The target was a DUF366 domain-containing protein from Bdellovibrionales. Its site was made mostly of loops, with some helix and strand residues, and mixed hydrophobic side chains with charged and polar ones.

Target sequence: MKTLFIEKKFPYDGTQLHSLFAYLDHKVLGPSIVSWQGACSISFDHMVDGEDLLEQAEIKGDEMLHFIIEVFDRDLFSGVALQRLFASITRDYLQAASSALVGKSLVREGDDIYLDDRKLSISIATKSPVSVMVHFAMNITNDGTPVKTLSLQDLKLDPRKVSEDLMAKFKKEYDSIVVATQKVRPVS

The starting design was a 64-residue helical minibinder: DIFDFGRMLFPDQQLLLGLYHAFLEAVTENGEDFPDVNLRNDDELYAGFRAFLIEAKKEYDAAQ

Computed backbone of the complex, before any changes:
Amino acid sequence: MKTLFIEKKFPYDGTQLHSLFAYLDHKVLGPSIVSWQGACSISFDHMVDGEDLLEQAEIKGDEMLHFIIEVFDRDLFSGVALQRLFASITRDYLQAASSALVGKSLVREGDDIYLDDRKLSISIATKSPVSVMVHFAMNITNDGTPVKTLSLQDLKLDPRKVSEDLMAKFKKEYDSIVVATQKVRPVS
Amino acid sequence: DIFDFGRMLFPDQQLLLGLYHAFLEAVTENGEDFPDVNLRNDDELYAGFRAFLIEAKKEYDAAQ
Repeated sequence: MKTLFIEKKFPYDGTQLHSLFAYLDHKVLGPSIVSWQGACSISFDHMVDGEDLLEQAEIKGDEMLHFIIEVFDRDLFSGVALQRLFASITRDYLQAASSALVGKSLVREGDDIYLDDRKLSISIATKSPVSVMVHFAMNITNDGTPVKTLSLQDLKLDPRKVSEDLMAKFKKEYDSIVVATQKVRPVS
Repeated sequence: DIFDFGRMLFPDQQLLLGLYHAFLEAVTENGEDFPDVNLRNDDELYAGFRAFLIEAKKEYDAAQ
């Protein structure tokens, strides 16, 4: 798996979650995780249903750390499993890295991460005819969020360091999973 | 999914993914040779790669 931190800041508006985003826009070929900083701003015209609209409105933010994972020749179930693996790696990393969490525990519920009732992150997994994709984003600040949220600023963590460390950890786990599937012989 | 089709021609996943990468690079570098393939359109990408795999299979079988 390849990793890239995209230096340019730009908003996530949902249009980035398409086949070959990393390849077409950032020249990253193959299974990848890419990350950047930007607002989360989803147009109501692009929302799929009323539940998505309500969830997006609750977690909209002015500064977020975004990730897009793209993998090939995998099913949607594997994409959702990778989404939850990334959420688990994120929870474990932040718990260990943040001095602000001494005596407190982050909780993961599926692909969501909380401190008490304060939500850190948003995520969606999807599949195209060509790839499986995951968007995962966490609050850098609580500015522009519709509810009481948790952010990397609350945790006293640098967004770029968090991004680079998480991508490296996820790459290692993904590559290990691939190797594990290659060591297994088919049962007859 | 294009990889379901691709496995019918090339059951080795590493070879199939390698052919996919070669296809993407060919369209990127020589887009004039692929006038009906827009990599930003999933249906055109699918149809283009399907055609690429069919030709690659003919060449592979001829070399065996």

All structures and rankings were computed rather than measured, so any effect on binding is a prediction. Replacements always refer to the binder, and each round was compared with the best design so far, initially the starting design.

Round 1 tried R40N+D42S, which ranked far lower. Binder R40 had formed a salt bridge with target D25 and lain against target L24, while binder D42 had hydrogen-bonded to target S19 and touched target P129. The variant could not be placed reliably. The shorter, neutral side chains probably failed to keep these links, though their effects were not separated.

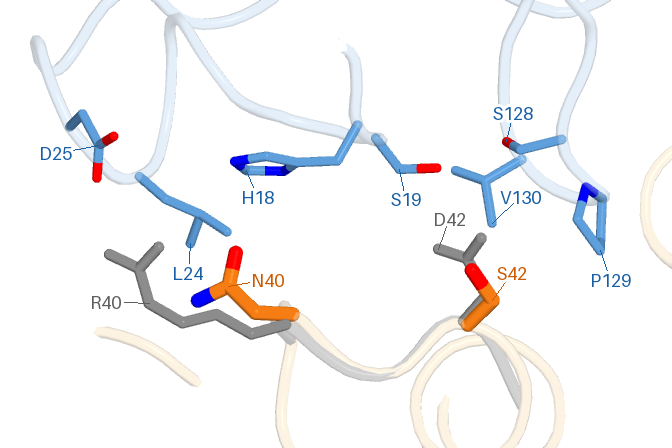
R40N+D42S laid onto the earlier pose near target S19, L24, D25 and P129, with old side chains gray, new ones orange and target residues blue. Throughout, dashed lines are the polar contacts of just the one model drawn; some don't hold up in repeat predictions, and the text doesn't count them.

In round 2, F3Q+T28I ranked far lower and gave no dependable binding pose. It removed both an aromatic ring that had rested on target F72 and D73 and a hydroxyl that had bonded to target Y23. Either loss could have contributed.

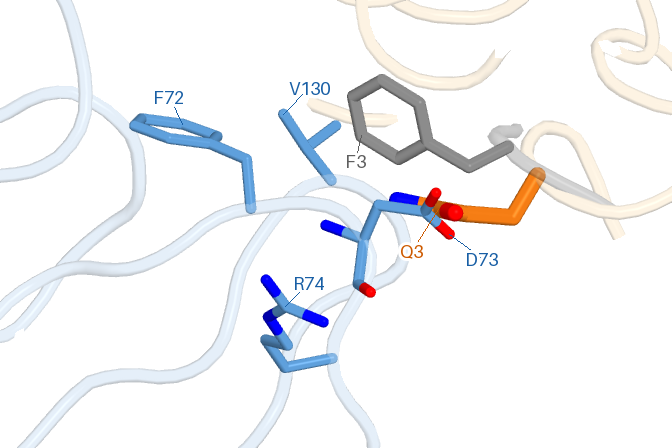
F3Q laid onto the earlier pose, with target F72, D73, R74 and V130.

Round 3 made D1K, and the design ranked lower. The aspartate had paired with target K127, so the replacement plausibly turned attraction into repulsion, although the variant's pose was too uncertain to show this.

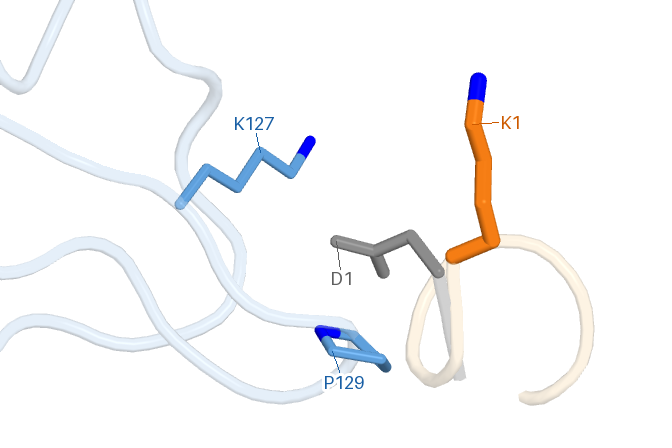
D1K with target K127 and P129.

Q13K+L39I ranked far lower in round 4. Binder Q13 had hydrogen-bonded to target D73, and binder L39 had leaned on target L24. Lysine can in principle pair with aspartate, and isoleucine remains hydrophobic, but without a trustworthy pose the cause of the drop stayed open.

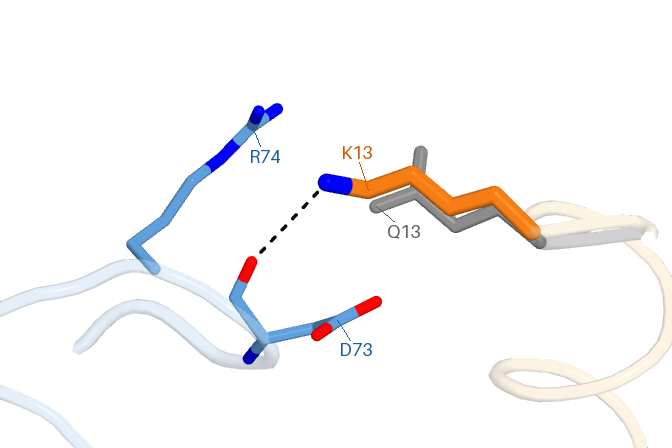
Q13K with target D73 and R74.

Round 5, D1E+Q13H, left the ranking about level. The glutamate only grazed target K127 and P129, giving up the salt bridge, while the histidine hydrogen-bonded to target D73 and R74. Binder L17 also gained contact with target P31. The gains may have offset the loss, or that salt bridge may have mattered little. The starting design stayed in place.

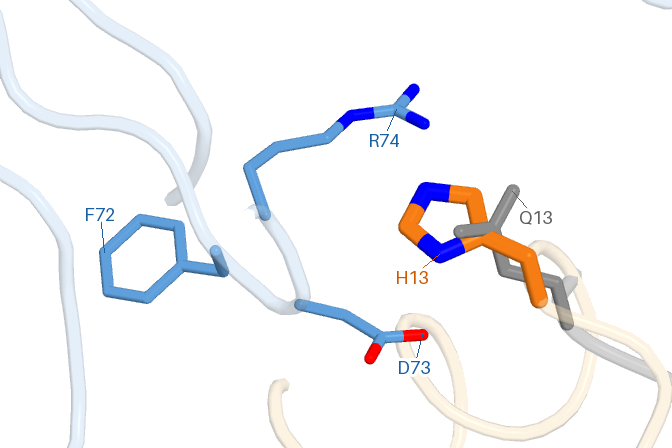
Q13H with target F72, D73 and R74.

With H21F+A51D, round 6 ranked far higher. On the binder's second helix, H21 had touched only target L29, whereas phenylalanine spread across target L29, G30 and F72. A larger, nonpolar ring probably suited this hydrophobic patch better than a polar imidazole. Position 51, on the third helix, made no lasting target contact before or after, so the contacts pointed to H21F, although it was never tested alone. Both replacements were carried forward.

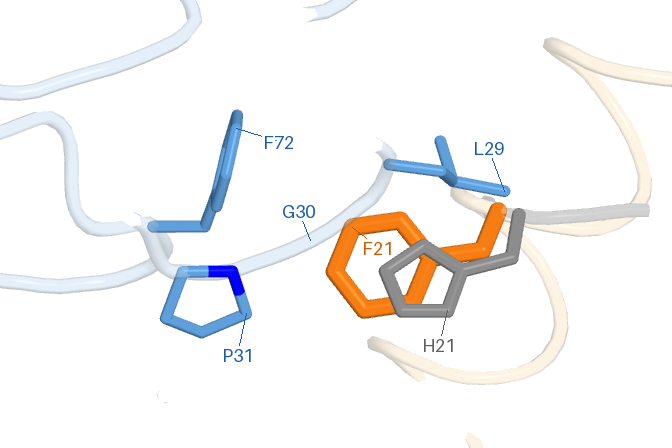
H21F with target L29, G30, P31 and F72.

Round 7 tested L15Q, which ranked about the same. Neither side chain at this second-helix position engaged the target steadily, consistent with its tolerance of a polar residue. The replacement was not kept in this round.

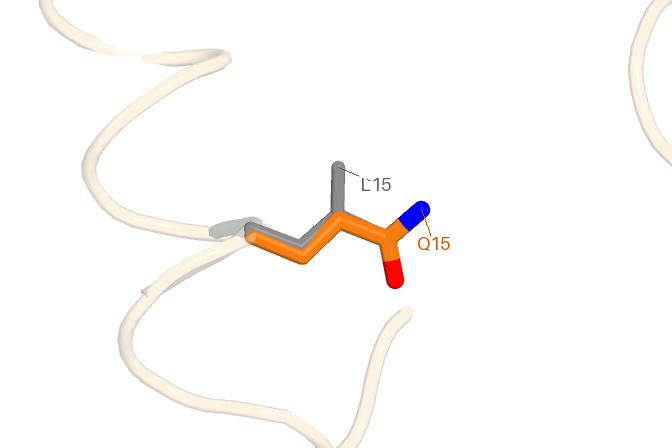
L15Q, with no target residue near enough to be drawn.

T28I alone, in round 8, ranked lower. Isoleucine still lay against target Y23 but lacked the hydroxyl to bond with it, and the backbone hydrogen bond between binder L24 and that tyrosine also disappeared. Target Y23 seemed to need a polar partner as well as hydrophobic cover.

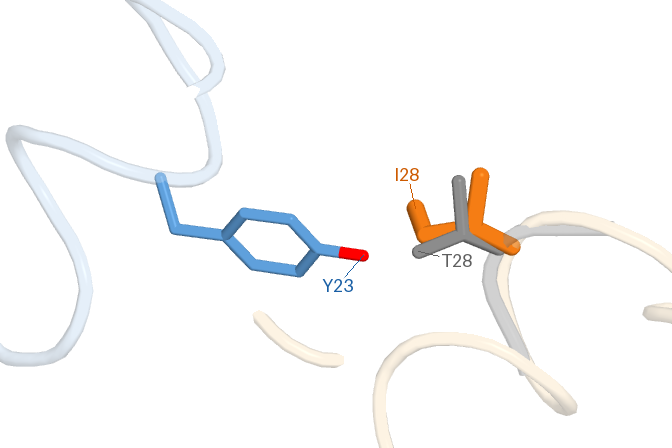
T28I with target Y23.

In round 9, Q13R made little difference to the ranking and was set aside. Arginine formed a salt bridge with target D73 and a hydrogen bond to the backbone of target F72, but it also brought a positive charge near target R74. That repulsion may have cancelled any advantage over neutral glutamine.

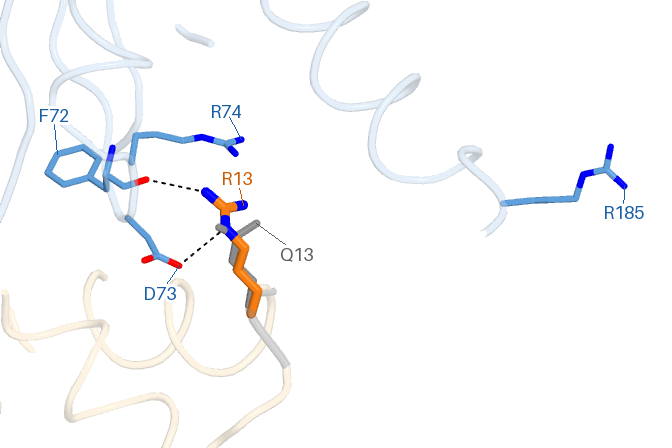
Q13R with target F72, D73, R74 and R185.

Round 10 introduced L39F and ranked far lower. The leucine, in a binder loop, had nestled against target L24, and with phenylalanine no reliable complex emerged. Since both are hydrophobic, shape probably mattered here. That reading also fitted round 4, where isoleucine had occupied this position alongside another replacement.

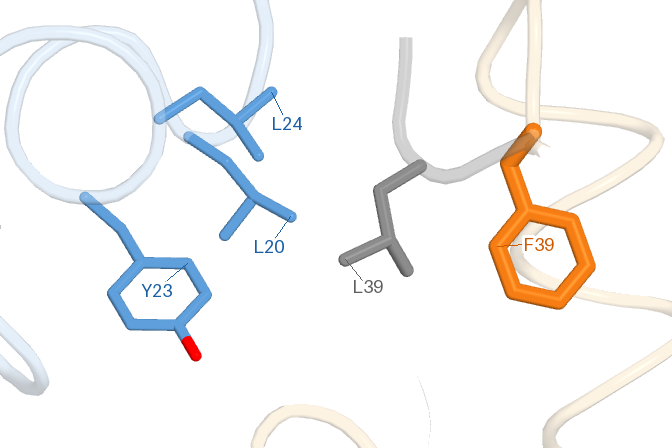
L39F laid onto the earlier pose, with target L20, Y23 and L24.

L15Q+Y46V ranked higher in round 11. On the third helix, Y46 had rested on target P129, while valine only brushed target P129 and V130. Position 15 still had no steady contact. Binder I2 lost its backbone hydrogen bond to target P129, and binder D1 and L45 lost their packing against target K127 and L20, respectively. These losses did not explain the gain. L15Q alone had been neutral on the same design, which made Y46V the likelier cause, and both were carried forward.

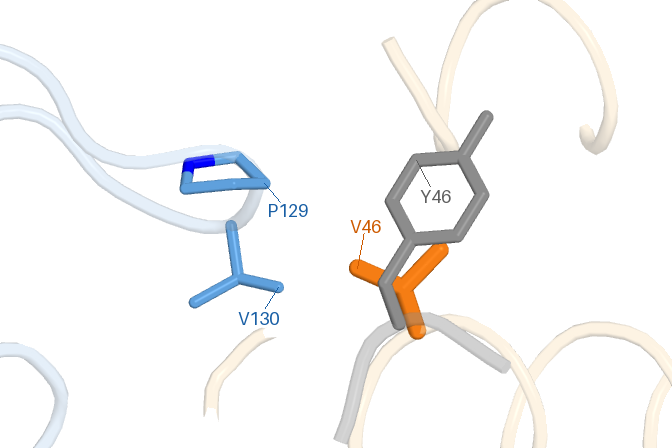
Y46V with target P129 and V130.

Round 12 brought Y20F, and the design ranked higher. In the best design so far, this second-helix tyrosine had touched only target F72. Phenylalanine reached target L20, F72 and V130, and binder L45 regained its contact with target L20. Dropping the hydroxyl probably let the ring settle among nonpolar side chains without the cost of burying a polar group. The replacement was kept.

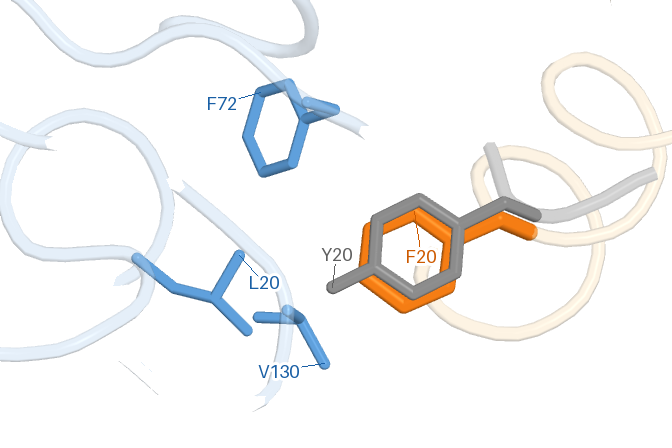
Y20F with target L20, F72 and V130.

In round 13, F3N+E25F ranked far lower. Asparagine gave up the contacts that binder F3 had made with target D73 and V130. Binder E25 had lain along target L29, whereas the new phenylalanine hardly reached target Y23. Target D73 also lost its salt bridge with binder R7 and its backbone hydrogen bond with binder Q13. As in round 2, a polar residue at position 3 accompanied a large drop, but neither round isolated it.

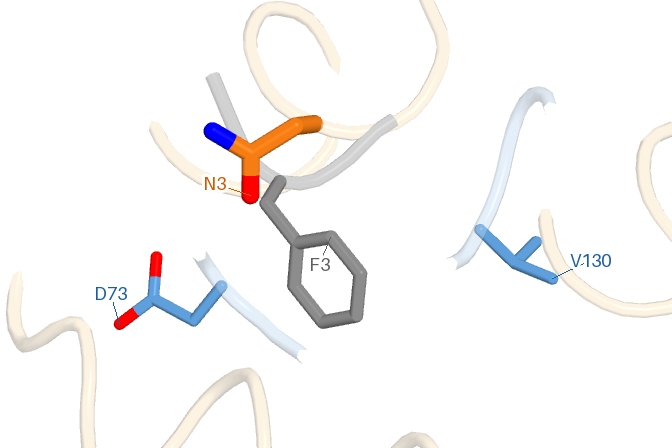
F3N with target D73 and V130.

The pair in round 14, F3M+F20V, ranked lower. Methionine preserved the contacts with target D73 and V130. Valine, however, lost target L20 and only skimmed target F72 and V130, while binder L45 came away from target L20 and V130. The contacts suggested that valine was too small to fill the space left by the ring, though methionine may have shared in the cost.

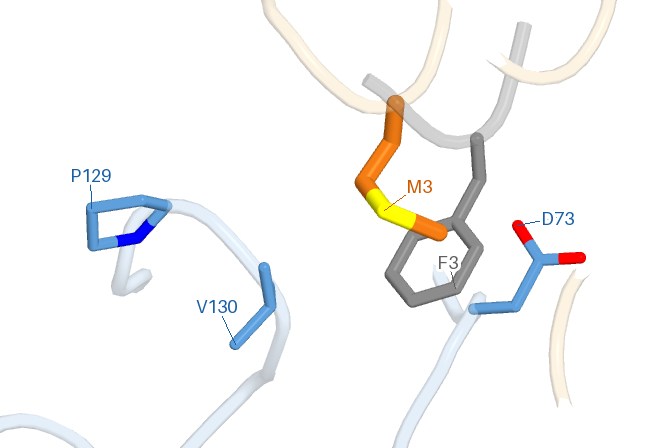
F3M with target D73, P129 and V130.

Round 15 combined Q13Y+F20L and ranked lower. Tyrosine traded glutamine's hydrogen bonds to target D73 for bonds to target R74 and the backbone of target F72. Leucine at binder position 20 kept target F72 but lost target L20 and V130. Thinner packing there was again a plausible cause, although it was not separated from the other replacement.

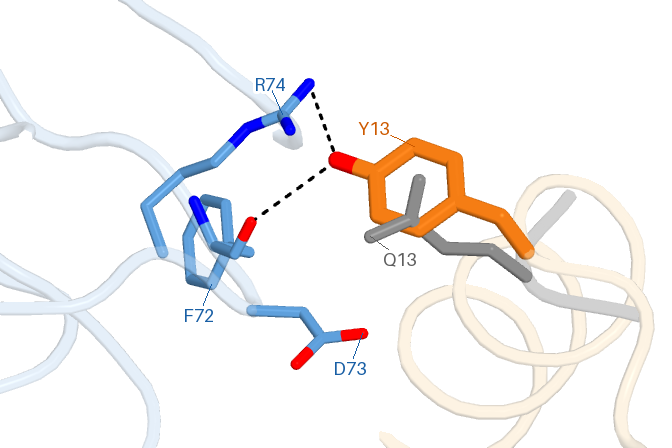
Q13Y with target F72, D73 and R74.

For F3W+R7E, in round 16, the ranking stayed about even. On the first helix, glutamate replaced the salt bridge to target D73 with a close approach of like charges. Tryptophan covered target F72, D73 and V130 and added a hydrogen bond to the backbone of V130. The larger ring may have made up for the unfavorable charge, but the pair was not adopted.

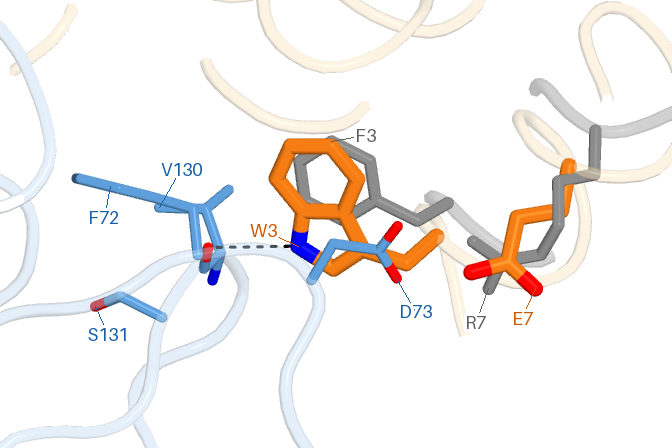
F3W+R7E with target F72, D73, V130 and S131.

Round 17 tested R7G, which ranked far lower. The salt bridge to target D73 vanished, binder Q13 lost its bond to that residue's backbone, and binder F21 lost contact with target P31. New contacts from binder I2 and L17 did not compensate. Because glutamate had been tolerated here alongside F3W, the missing charge may not have been the whole cause, and glycine may also have loosened the first helix.

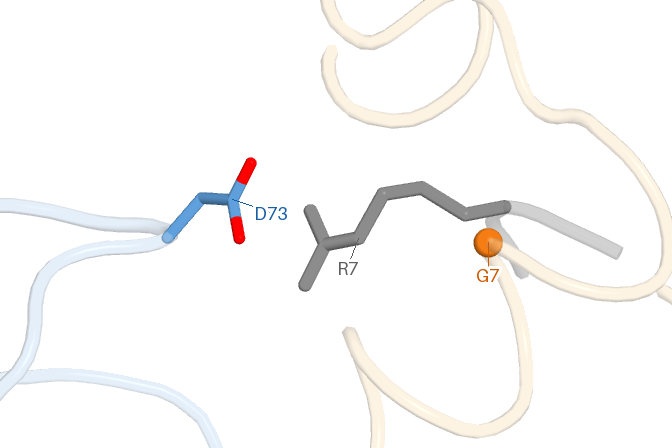
R7G with target D73.

The best design overall came from round 12 and carried L15Q+Y20F+H21F+Y46V+A51D. It ranked far higher than the start, and its interface was predicted with confidence.

Final sequence: DIFDFGRMLFPDQQQLLGLFFAFLEAVTENGEDFPDVNLRNDDELVAGFRDFLIEAKKEYDAAQ

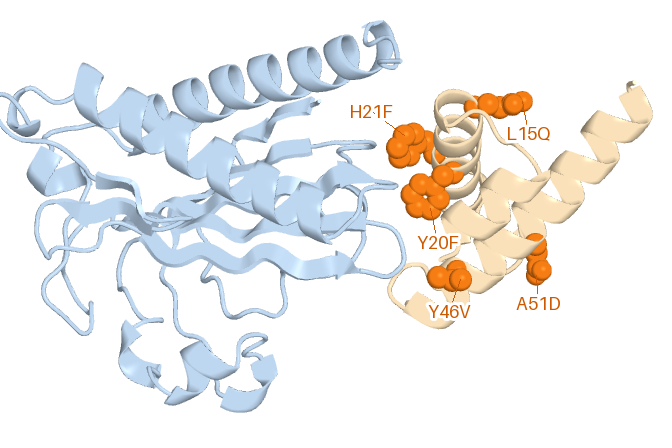
The whole final complex, with the target pale blue, the binder pale orange and side chains that differ from the start as orange spheres.

The predictions favored a hydrophobic center on the binder's second helix, with phenylalanine at position 20 against target L20, F72 and V130, and another at position 21 across target L29, G30, P31 and F72. Binder L17, L24 and L45 completed that surface. Nearby, they favored a large hydrophobic side chain at binder position 3, leucine at 39 and, apparently, valine over tyrosine at 46. Binder positions 15 and 51 made no steady contact and accepted polar residues.

Around that center, the predictions favored matched polar partners: binder R7 and a hydrogen-bonding residue at position 13 for target D73, the binder T28 hydroxyl for target Y23, and binder R40 and D42, tested only together, for target D25 and S19. The binder residues to avoid were lysine at position 1, glycine at 7, isoleucine at 28 and phenylalanine at 39. On the less certain evidence of paired replacements, the predictions also disfavored polar side chains at position 3 and smaller aliphatic ones at position 20.